Nanobody substitutions against a DUF6884 protein

The target is a DUF6884 domain-containing protein from Bacillaceae.

Target sequence, possibly one domain of the protein: MYVKQLSVIPCGIKKIWDKQPELGPVPAGEAYIGTFHRLCQNYAEMFTDQWVVLSAKHGFLFKEDIVDRNYDVTFNQKNKEIISYDHLREQVKEKGLAQFDELIVLTGKKYKIVINESFDDSMPRSFPLLQCKGIGYMQQLLKKAVEEGKPLTKENL

Starting nanobody, numbered sequentially along the chain: EVQLVESGGGLVKPGGSLRLSCAASGFIEPHFADAWFRQAPGKEREFVSKITRSDDTYYADSVKGRFTISRDNAKNSLYLQMNSLRAEDTAVYYCAREFRNPSGYIEIWGQGTLVTVSS

Predicted starting complex, target first:
């Protein structure tokens, strides 16, 4: 039986407009340029069927979804621009994200609540990077998985 | 149950080429990816190349530019074109088919084909 996986990856702070301020709208797959984000992209592309970015401002973005301009909104802020849980649930329905069989969540612990509010409790999900003591170890795990051609599973960790 | 059988291994001089094949037979199920791994004497099995369900390809750094993975879905076959072979490419080459089910990630392996690169 084939299990269809959706991965959820973080934005990171660094965006393409930090380097190219005059650049107009770009696809989400090109908008986020930090090291951790790019390692998550590489993993998600090699090992999962589809991925979305989780943006505190824009919610769930497919790689082809357009991001208009730079922004500085994170889930750690007290900011009215942070997307509501109701809107995130609407995106899950409208973008067909519940049609996948399970979530592979490559974000840190802080995003666990956001994922749990966005998807029904019955939707299987895993957080393979939460065992790591910090972002450096998370990056090492992602890089090793891609180099070895082996996904992060209980048996491989 | 799917079965994988590799072929095309043999003795070749440095700089030569070989084409490995992997035929899938038996009960064919939807799967995530097909891959090549290799194991040299005294070493651990290492990743060589992968082709995903969406036809994305990946290569280990040691083989990029020299090896090409491809597949023919009509024949249920996977291929590895190996060019510019070096002594360090000497290994038993395995094909693998990667599945996912509700309990996790599963790999089915072939029995391997020996490639020897020697003068």
């Amino acid at each position: 039986m084939y299990v269809k996986q959706l991965s959820v990856i973080p934005c990171g702070i660094k965006k393409i407009w930090d380097k190219q301020p005059e650049l107009g709208p770009v696809p989400a797959g090109e908008a986020y340029i930090g090291t951790f984000h790019r390692l998550c992209q590489n993993y998600a592309e090699m090992f999962t069927d589809q991925w979305v970015v989780l943006s505190a401002k824009h919610g769930f973005l497919f790689k082809e979804d357009i991001v208009d301009r730079n922004y500085d909104v994170t889930f750690n802020q007290k900011n009215k621009e942070i997307i509501s849980y109701d809107h995130l649930r609407e995106q899950v329905k409208e973008k067909g994200l519940a049609q996948f069989d399970e979530l592979i969540v490559l974000t840190g612990k802080k995003y666990k609540i956001v994922i749990n509010e966005s998807f029904d409790d019955s939707m299987p999900r895993s957080f393979p990077l939460l065992q790591c003591k910090g972002i450096g170890y998370m990056q090492q795990l992602l890089k090793k998985a891609v180099e070895e051609g082996k996904p992060l599973t209980k048996e491989n960790l | 149950e799917v079965q994988l059988v590799e072929s095309g291994g043999g003795l070749v001089k440095p700089g030569g080429s070989l084409r490995l094949s992997c035929a899938a037979s038996g009960f064919i199920e939807p799967h995530f990816a097909d891959a090549w791994f290799r194991q040299a004497p005294g070493k651990e099995r290492e990743f060589v190349s992968k082709i995903t369900r969406s036809d994305d390809t990946y290569y280990a750094d040691s083989v990029k530019g020299r090896f090409t993975i491809s597949r023919d879905n009509a024949k249920n076959s996977l291929y590895l074109q190996m060019n510019s072979l070096r002594a360090e490419d000497t290994a038993v080459y395995y094909c693998a088919r990667e599945f996912r089910n509700p309990s996790g990630y599963i790999e089915i392996w072939g029995q391997g084909t020996l490639v020897t690169v020697s003068s």

All structures and binding effects described here are computed, not measured.

What does R53→Y/P102→E do to the starting nanobody? The modelled interaction gets much weaker. Originally, binder R53 in CDR2 rests against target Y2, and binder P102 in CDR3 against target M1. The variant has no reliable bound pose, and the loss cannot be assigned to either substitution. The starting design remains the running best.

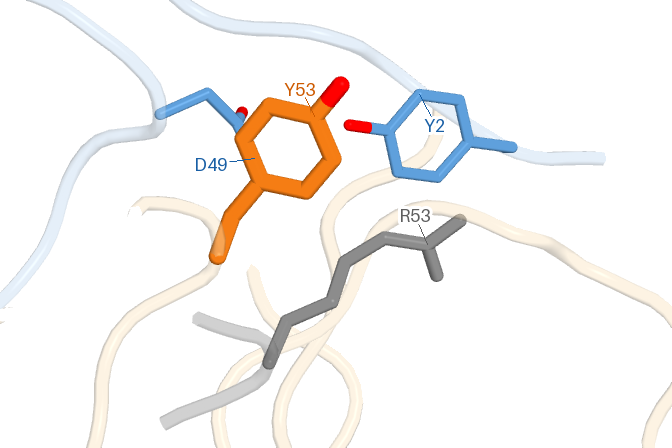
R53→Y near target Y2 and D49, with the old side chain gray, the new one orange and target residues blue. The close-ups each come from a single predicted structure, whose polar contacts are dashed; some don't hold up in repeat predictions, and the text doesn't count them.

How does F32→Y/R100→G fare? Its predicted effect is strongly negative. Binder F32 in CDR1 lies against target Y2, F47 and T48. Binder R100 in CDR3 hydrogen bonds to target Q5 and the backbones of V3 and F47, and forms a salt bridge with target D49. Glycine lacks a side chain for such work, a plausible cost, though the variant cannot be placed with confidence.

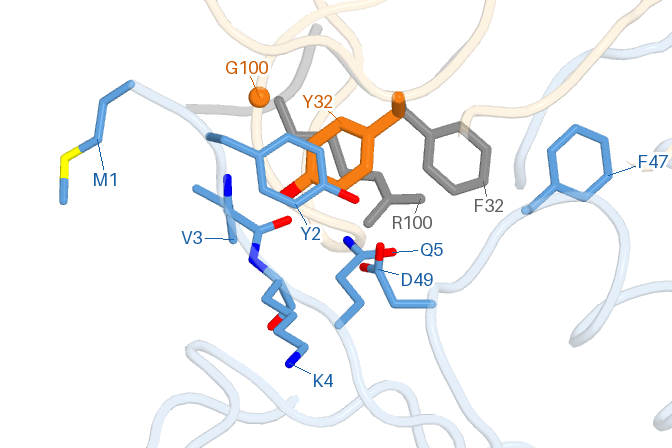
F32→Y/R100→G laid onto the earlier design's pose, with target Y2, V3, Q5, F47 and D49.

What happens with F32→K/Y105→N? The modelled interaction weakens sharply. Lysine puts a charge where binder F32 meets the target's aromatic residues, while asparagine removes the CDR3 ring that lies on target P151 and T153. Either could cost nonpolar packing, but no dependable pose emerges to show it.

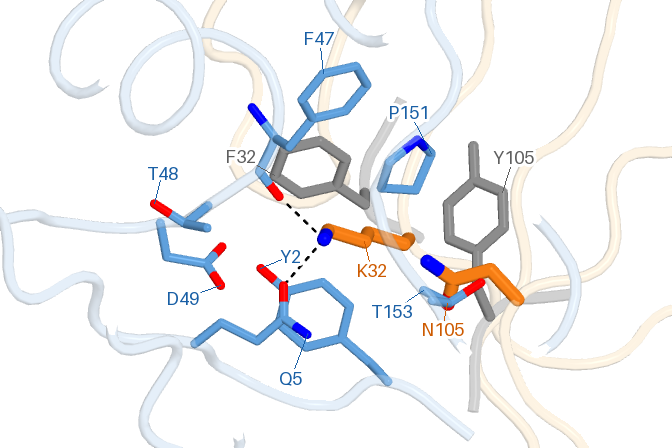
F32→K/Y105→N with target Y2, F47, T48, P151 and T153.

And P102→I on its own? The predicted effect is large and negative. Binder P102 touches target M1, whereas the isoleucine variant's placement is uncertain. Both residues are nonpolar, so proline may matter for its compact shape or its restraint of the CDR3 backbone.

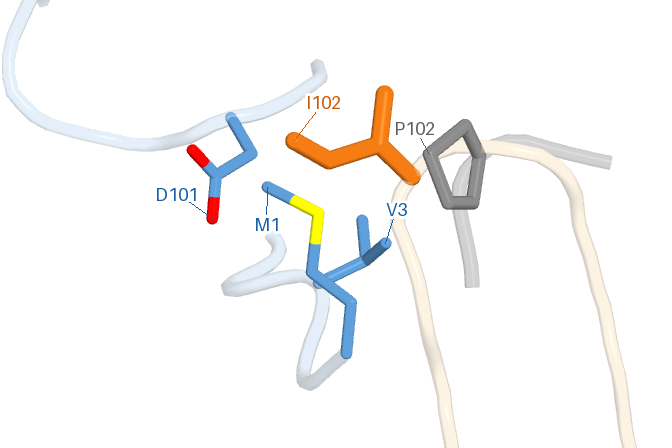
P102→I laid onto the earlier design's pose, near target M1, V3 and D101.

What follows from E29→D in CDR1? The modelled interaction gets weaker. Binder E29 only grazes target M1, and aspartate keeps its charge on a shorter side chain. The variant has no trustworthy pose, and so faint an original contact does not explain the loss.

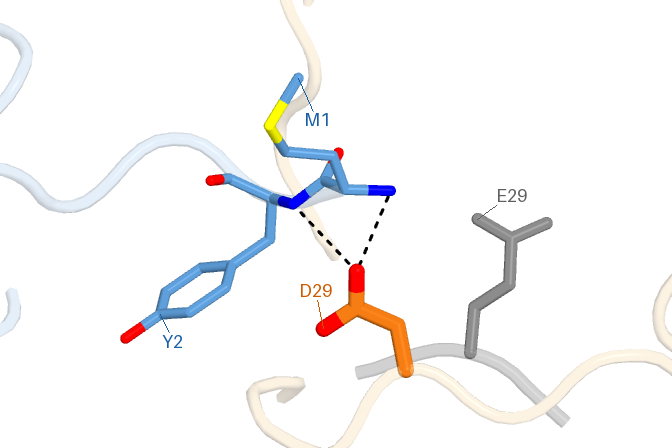
E29→D beside target M1 and Y2.

What does F32→Y do alone? Its predicted effect is negative. Phenylalanine sits against target Y2, F47 and T48, but tyrosine keeps no consistent contact, and binder R100 loses its hydrogen bond to target Q5. The added hydroxyl may be hard to accommodate in this largely nonpolar spot. The larger loss with F32→Y/R100→G suggests that removing the arginine carries its own cost.

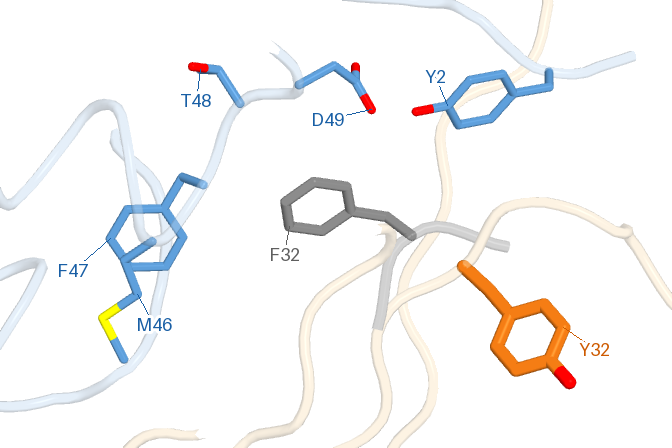
F32→Y among target Y2, M46, F47, T48 and D49.

How does Y58→F/G104→D compare with the start? The modelled interaction gets stronger, and both substitutions enter the running best. In CDR2, binder Y58 hydrogen bonds to the backbone of target E45 and leans on M46. F58 gives up that bond and lies against both helix residues, so a plain ring appears sufficient. Binder F32 also gains contact with target D49. Position 104 in CDR3 has no lasting target contact before or after, but this round cannot separate the two contributions.

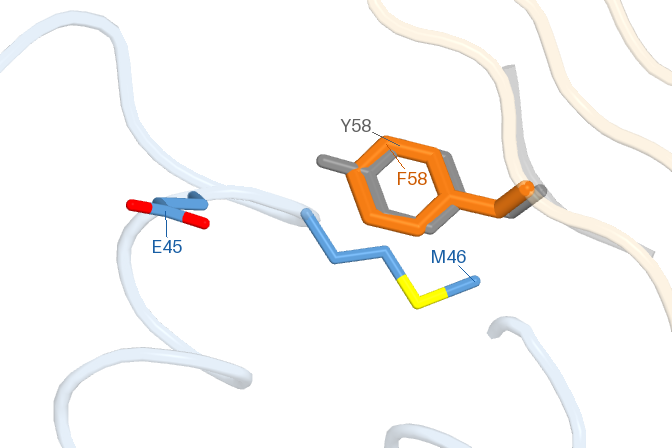
Y58→F against target E45 and M46.

What comes of P30→W in CDR1? The predicted effect is about neutral, and the substitution is not kept. Binder P30 contacts target Y2, and the larger tryptophan reaches M1 as well. Elsewhere, binder R100 gains a hydrogen bond to the backbone of target V3, while binder K50 loses its packing with target M46. These shifts may offset one another.

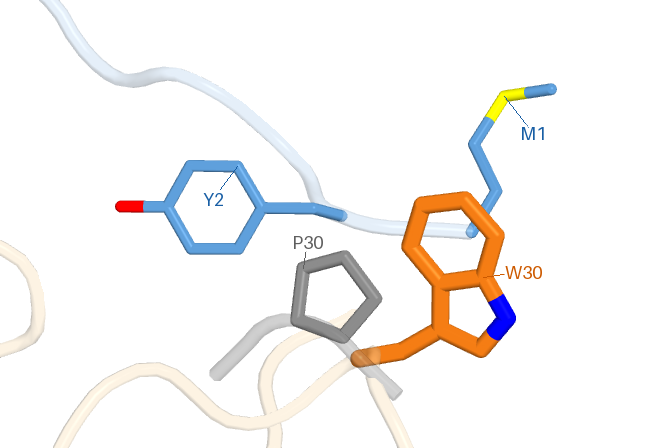
P30→W next to target M1 and Y2.

Where does F32→V/F99→R lead? The modelled interaction stays about the same, leaving the running best in place. Binder F32 spans target Y2 and M46 through D49, while valine reaches only Y2. In CDR3, F99 has no regular partner and R99 just brushes target M1. Binder R100 gains a hydrogen bond to the target V3 backbone, the binder S103 backbone gains one to target E102, and binder K50 leaves target M46. The ring at 32 thus seems dispensable, at least alongside R99.

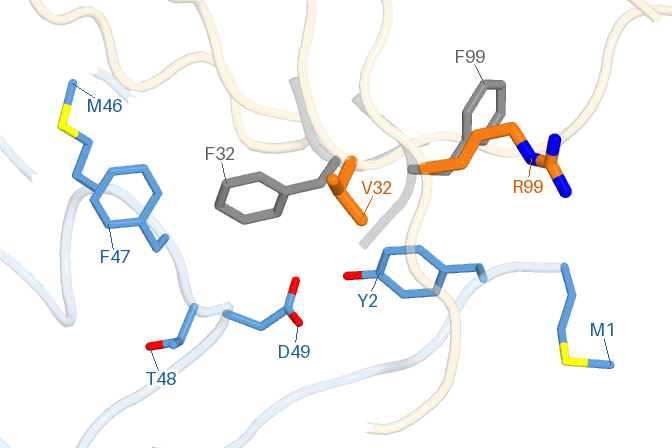
F32→V/F99→R with target M1, Y2 and M46 through D49.

What is the result of R100→K/Y105→L? The modelled interaction becomes far weaker. In the running best, binder R100 lies along target Y2 and V3 and hydrogen bonds to the V3 and F47 backbones, while binder Y105 covers target P151. The replacements preserve charge and nonpolar bulk, hinting that shape matters, but they yield no reliable pose.

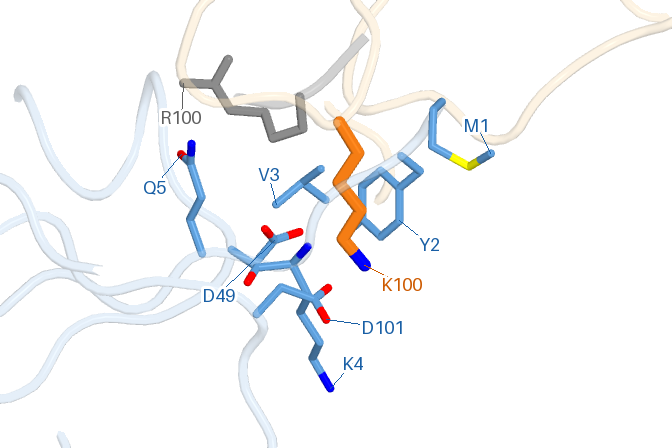
R100→K laid onto the earlier design's pose, near target Y2, V3, Q5 and D49.

What about R100→K by itself? The predicted effect is negative. Lysine retains the hydrogen bonds to the backbones of target V3 and F47 and engages Q5, but no longer lies against Y2. Arginine's broad, flat tip may fit this site better than a compact amine. The steeper loss in the previous round suggests that Y105→L adds a penalty.

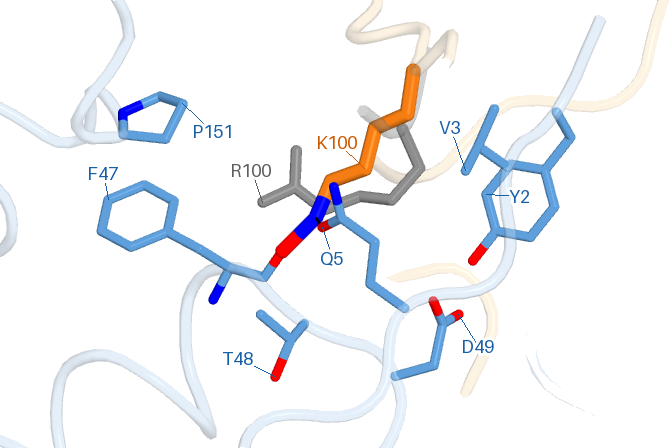
R100→K among target Y2, V3, Q5, F47 and D49.

How does P30→G turn out? Its predicted effect is positive, and it joins the running best. Proline presses on target Y2, whereas glycine only skims M1 and Y2. Binder E29 now settles against target M1 and binder R100 hydrogen bonds to target Y2, although binder F32 loses target M46, T48 and D49. Since tryptophan here changes little, glycine's small size or backbone freedom may be what lets CDR1 adjust.

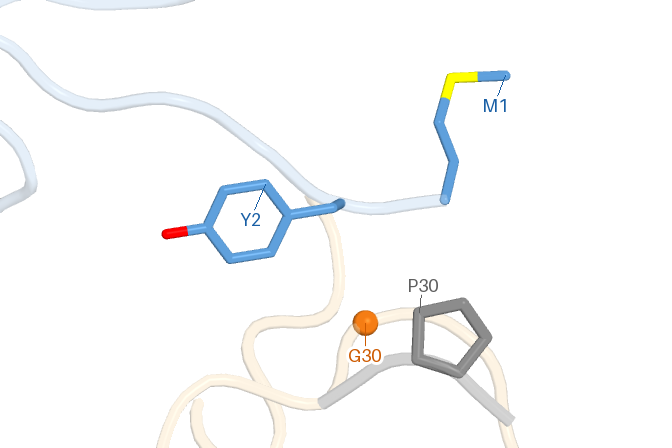
P30→G near target M1 and Y2, with the old binder laid onto the new pose.

What does R53→T/P102→R bring? The modelled interaction weakens. The shorter threonine loses the contact that binder R53 makes with target Y2. Binder P102, now resting on target V3, gives way to an arginine with only glancing contacts to target V3, Q5, D101, E102 and P124. Looser packing at either position could be responsible.

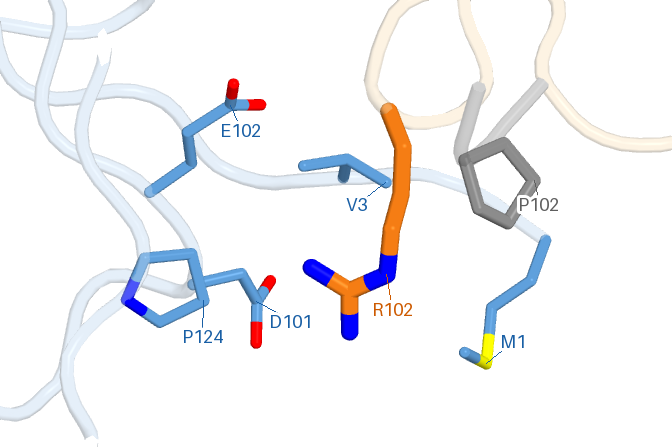
P102→R with target V3, D101, E102 and P124.

And R53→L alone? The predicted effect is strongly negative. Leucine lies against target Y2 just as arginine does, so the contacts do not account for the drop. Arginine's charge or length may matter, as every variant that replaces it falls behind.

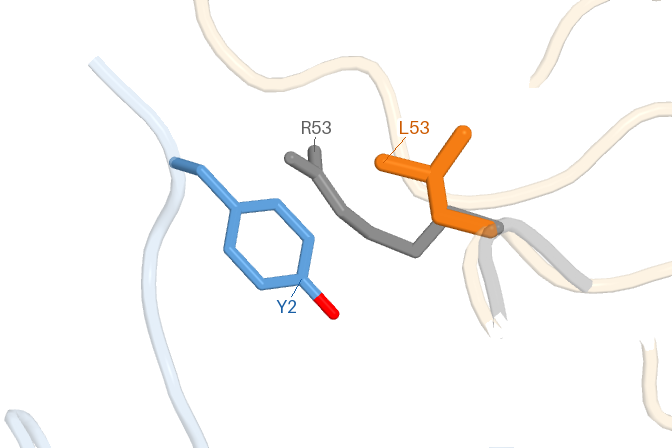
R53→L beside target Y2.

What happens with T52→K in CDR2? The modelled interaction gets stronger, and the lysine is carried forward. Binder T52 scarcely reaches target M46. K52 lies against that methionine and hydrogen bonds to the backbones of target E45 and T48. Lysine probably suits the site because its hydrocarbon stem can cover a nonpolar side chain while its amine reaches carbonyl oxygens near the end of the helix.

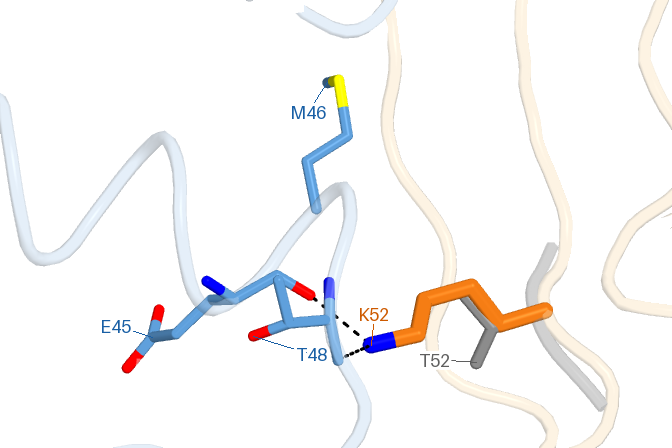
T52→K with target E45, M46 and T48.

How does E98→Y/N101→R in CDR3 fare? A much weaker modelled interaction results. Binder E98 grazes target G149, while tyrosine finds no stable partner. Binder N101 lightly touches target M1 and V3, and arginine only V3. Binder K50 regains target M46, but binder E29, F32 and F37 lose their packing with target M1, F47 and K150, respectively. One or both bulkier residues may shift how the nanobody sits.

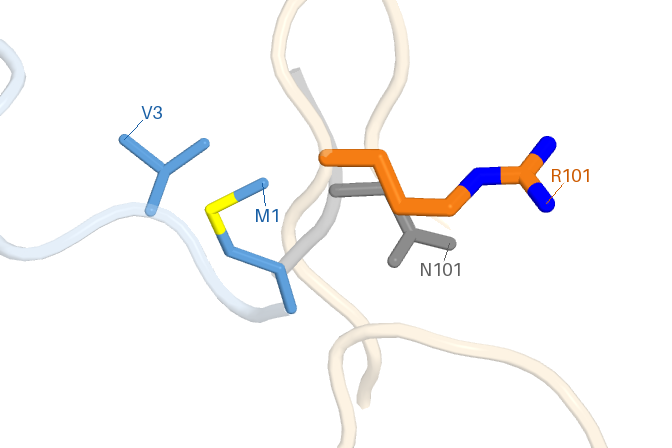
N101→R near target M1 and V3.

What does D104→L do? The predicted effect is roughly neutral, so aspartate stays. Binder D104 now sits close to the similarly charged target E155, which leucine merely brushes, and the substitution lets binder Y105 reach target T153. The apparent repulsion may therefore cost little.

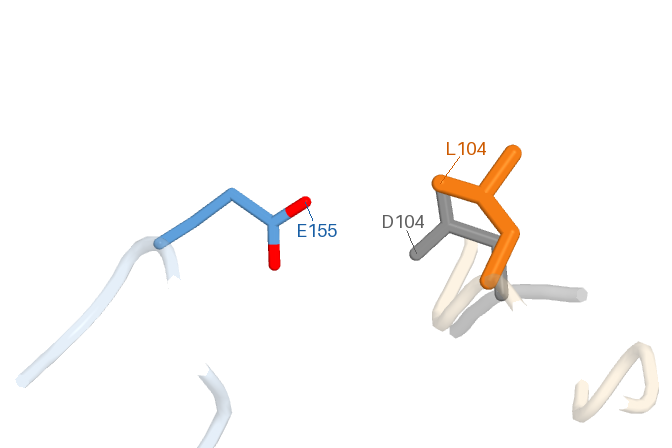
D104→L beside target E155.

Which design is best overall? It carries P30→G/T52→K/Y58→F/G104→D. Its modelled interaction is much stronger than the starting design's, and its interface is predicted with confidence.

Final nanobody: EVQLVESGGGLVKPGGSLRLSCAASGFIEGHFADAWFRQAPGKEREFVSKIKRSDDTFYADSVKGRFTISRDNAKNSLYLQMNSLRAEDTAVYYCAREFRNPSDYIEIWGQGTLVTVSS

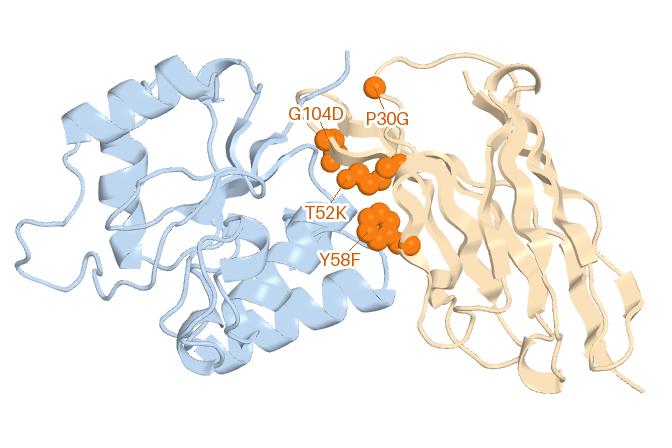
The whole final complex, with the target pale blue, the binder pale orange and side chains that differ from the start as orange spheres.

What does this target want from a binder? Around the target's N-terminal residues, the predictions favor arginine at binder 100, which hydrogen bonds to target Y2, V3, Q5 and F47 and pairs with D49. Binder R53 and F32 flank target Y2, while binder E29 and P102 meet target M1, with glycine preferred at binder 30. At target E45 and M46, they favor a long hydrogen bond donor, binder K52, and a nonpolar ring, binder F58, the latter tested only with G104→D.

At the target's other end, binder framework residues F37 and F47 supply aromatic packing, binder K50 bonds to the target G149 backbone, binder Y105 covers target P151, and binder E107 pairs with target K150. Of these, only Y105 is varied, and never alone.

The predictions argue against shortening binder E29, adding a hydroxyl to F32, or replacing R53, R100 or P102, even with chemically similar residues. They also disfavor enlarging binder positions 98 and 101 together and, less directly, removing the ring at 105.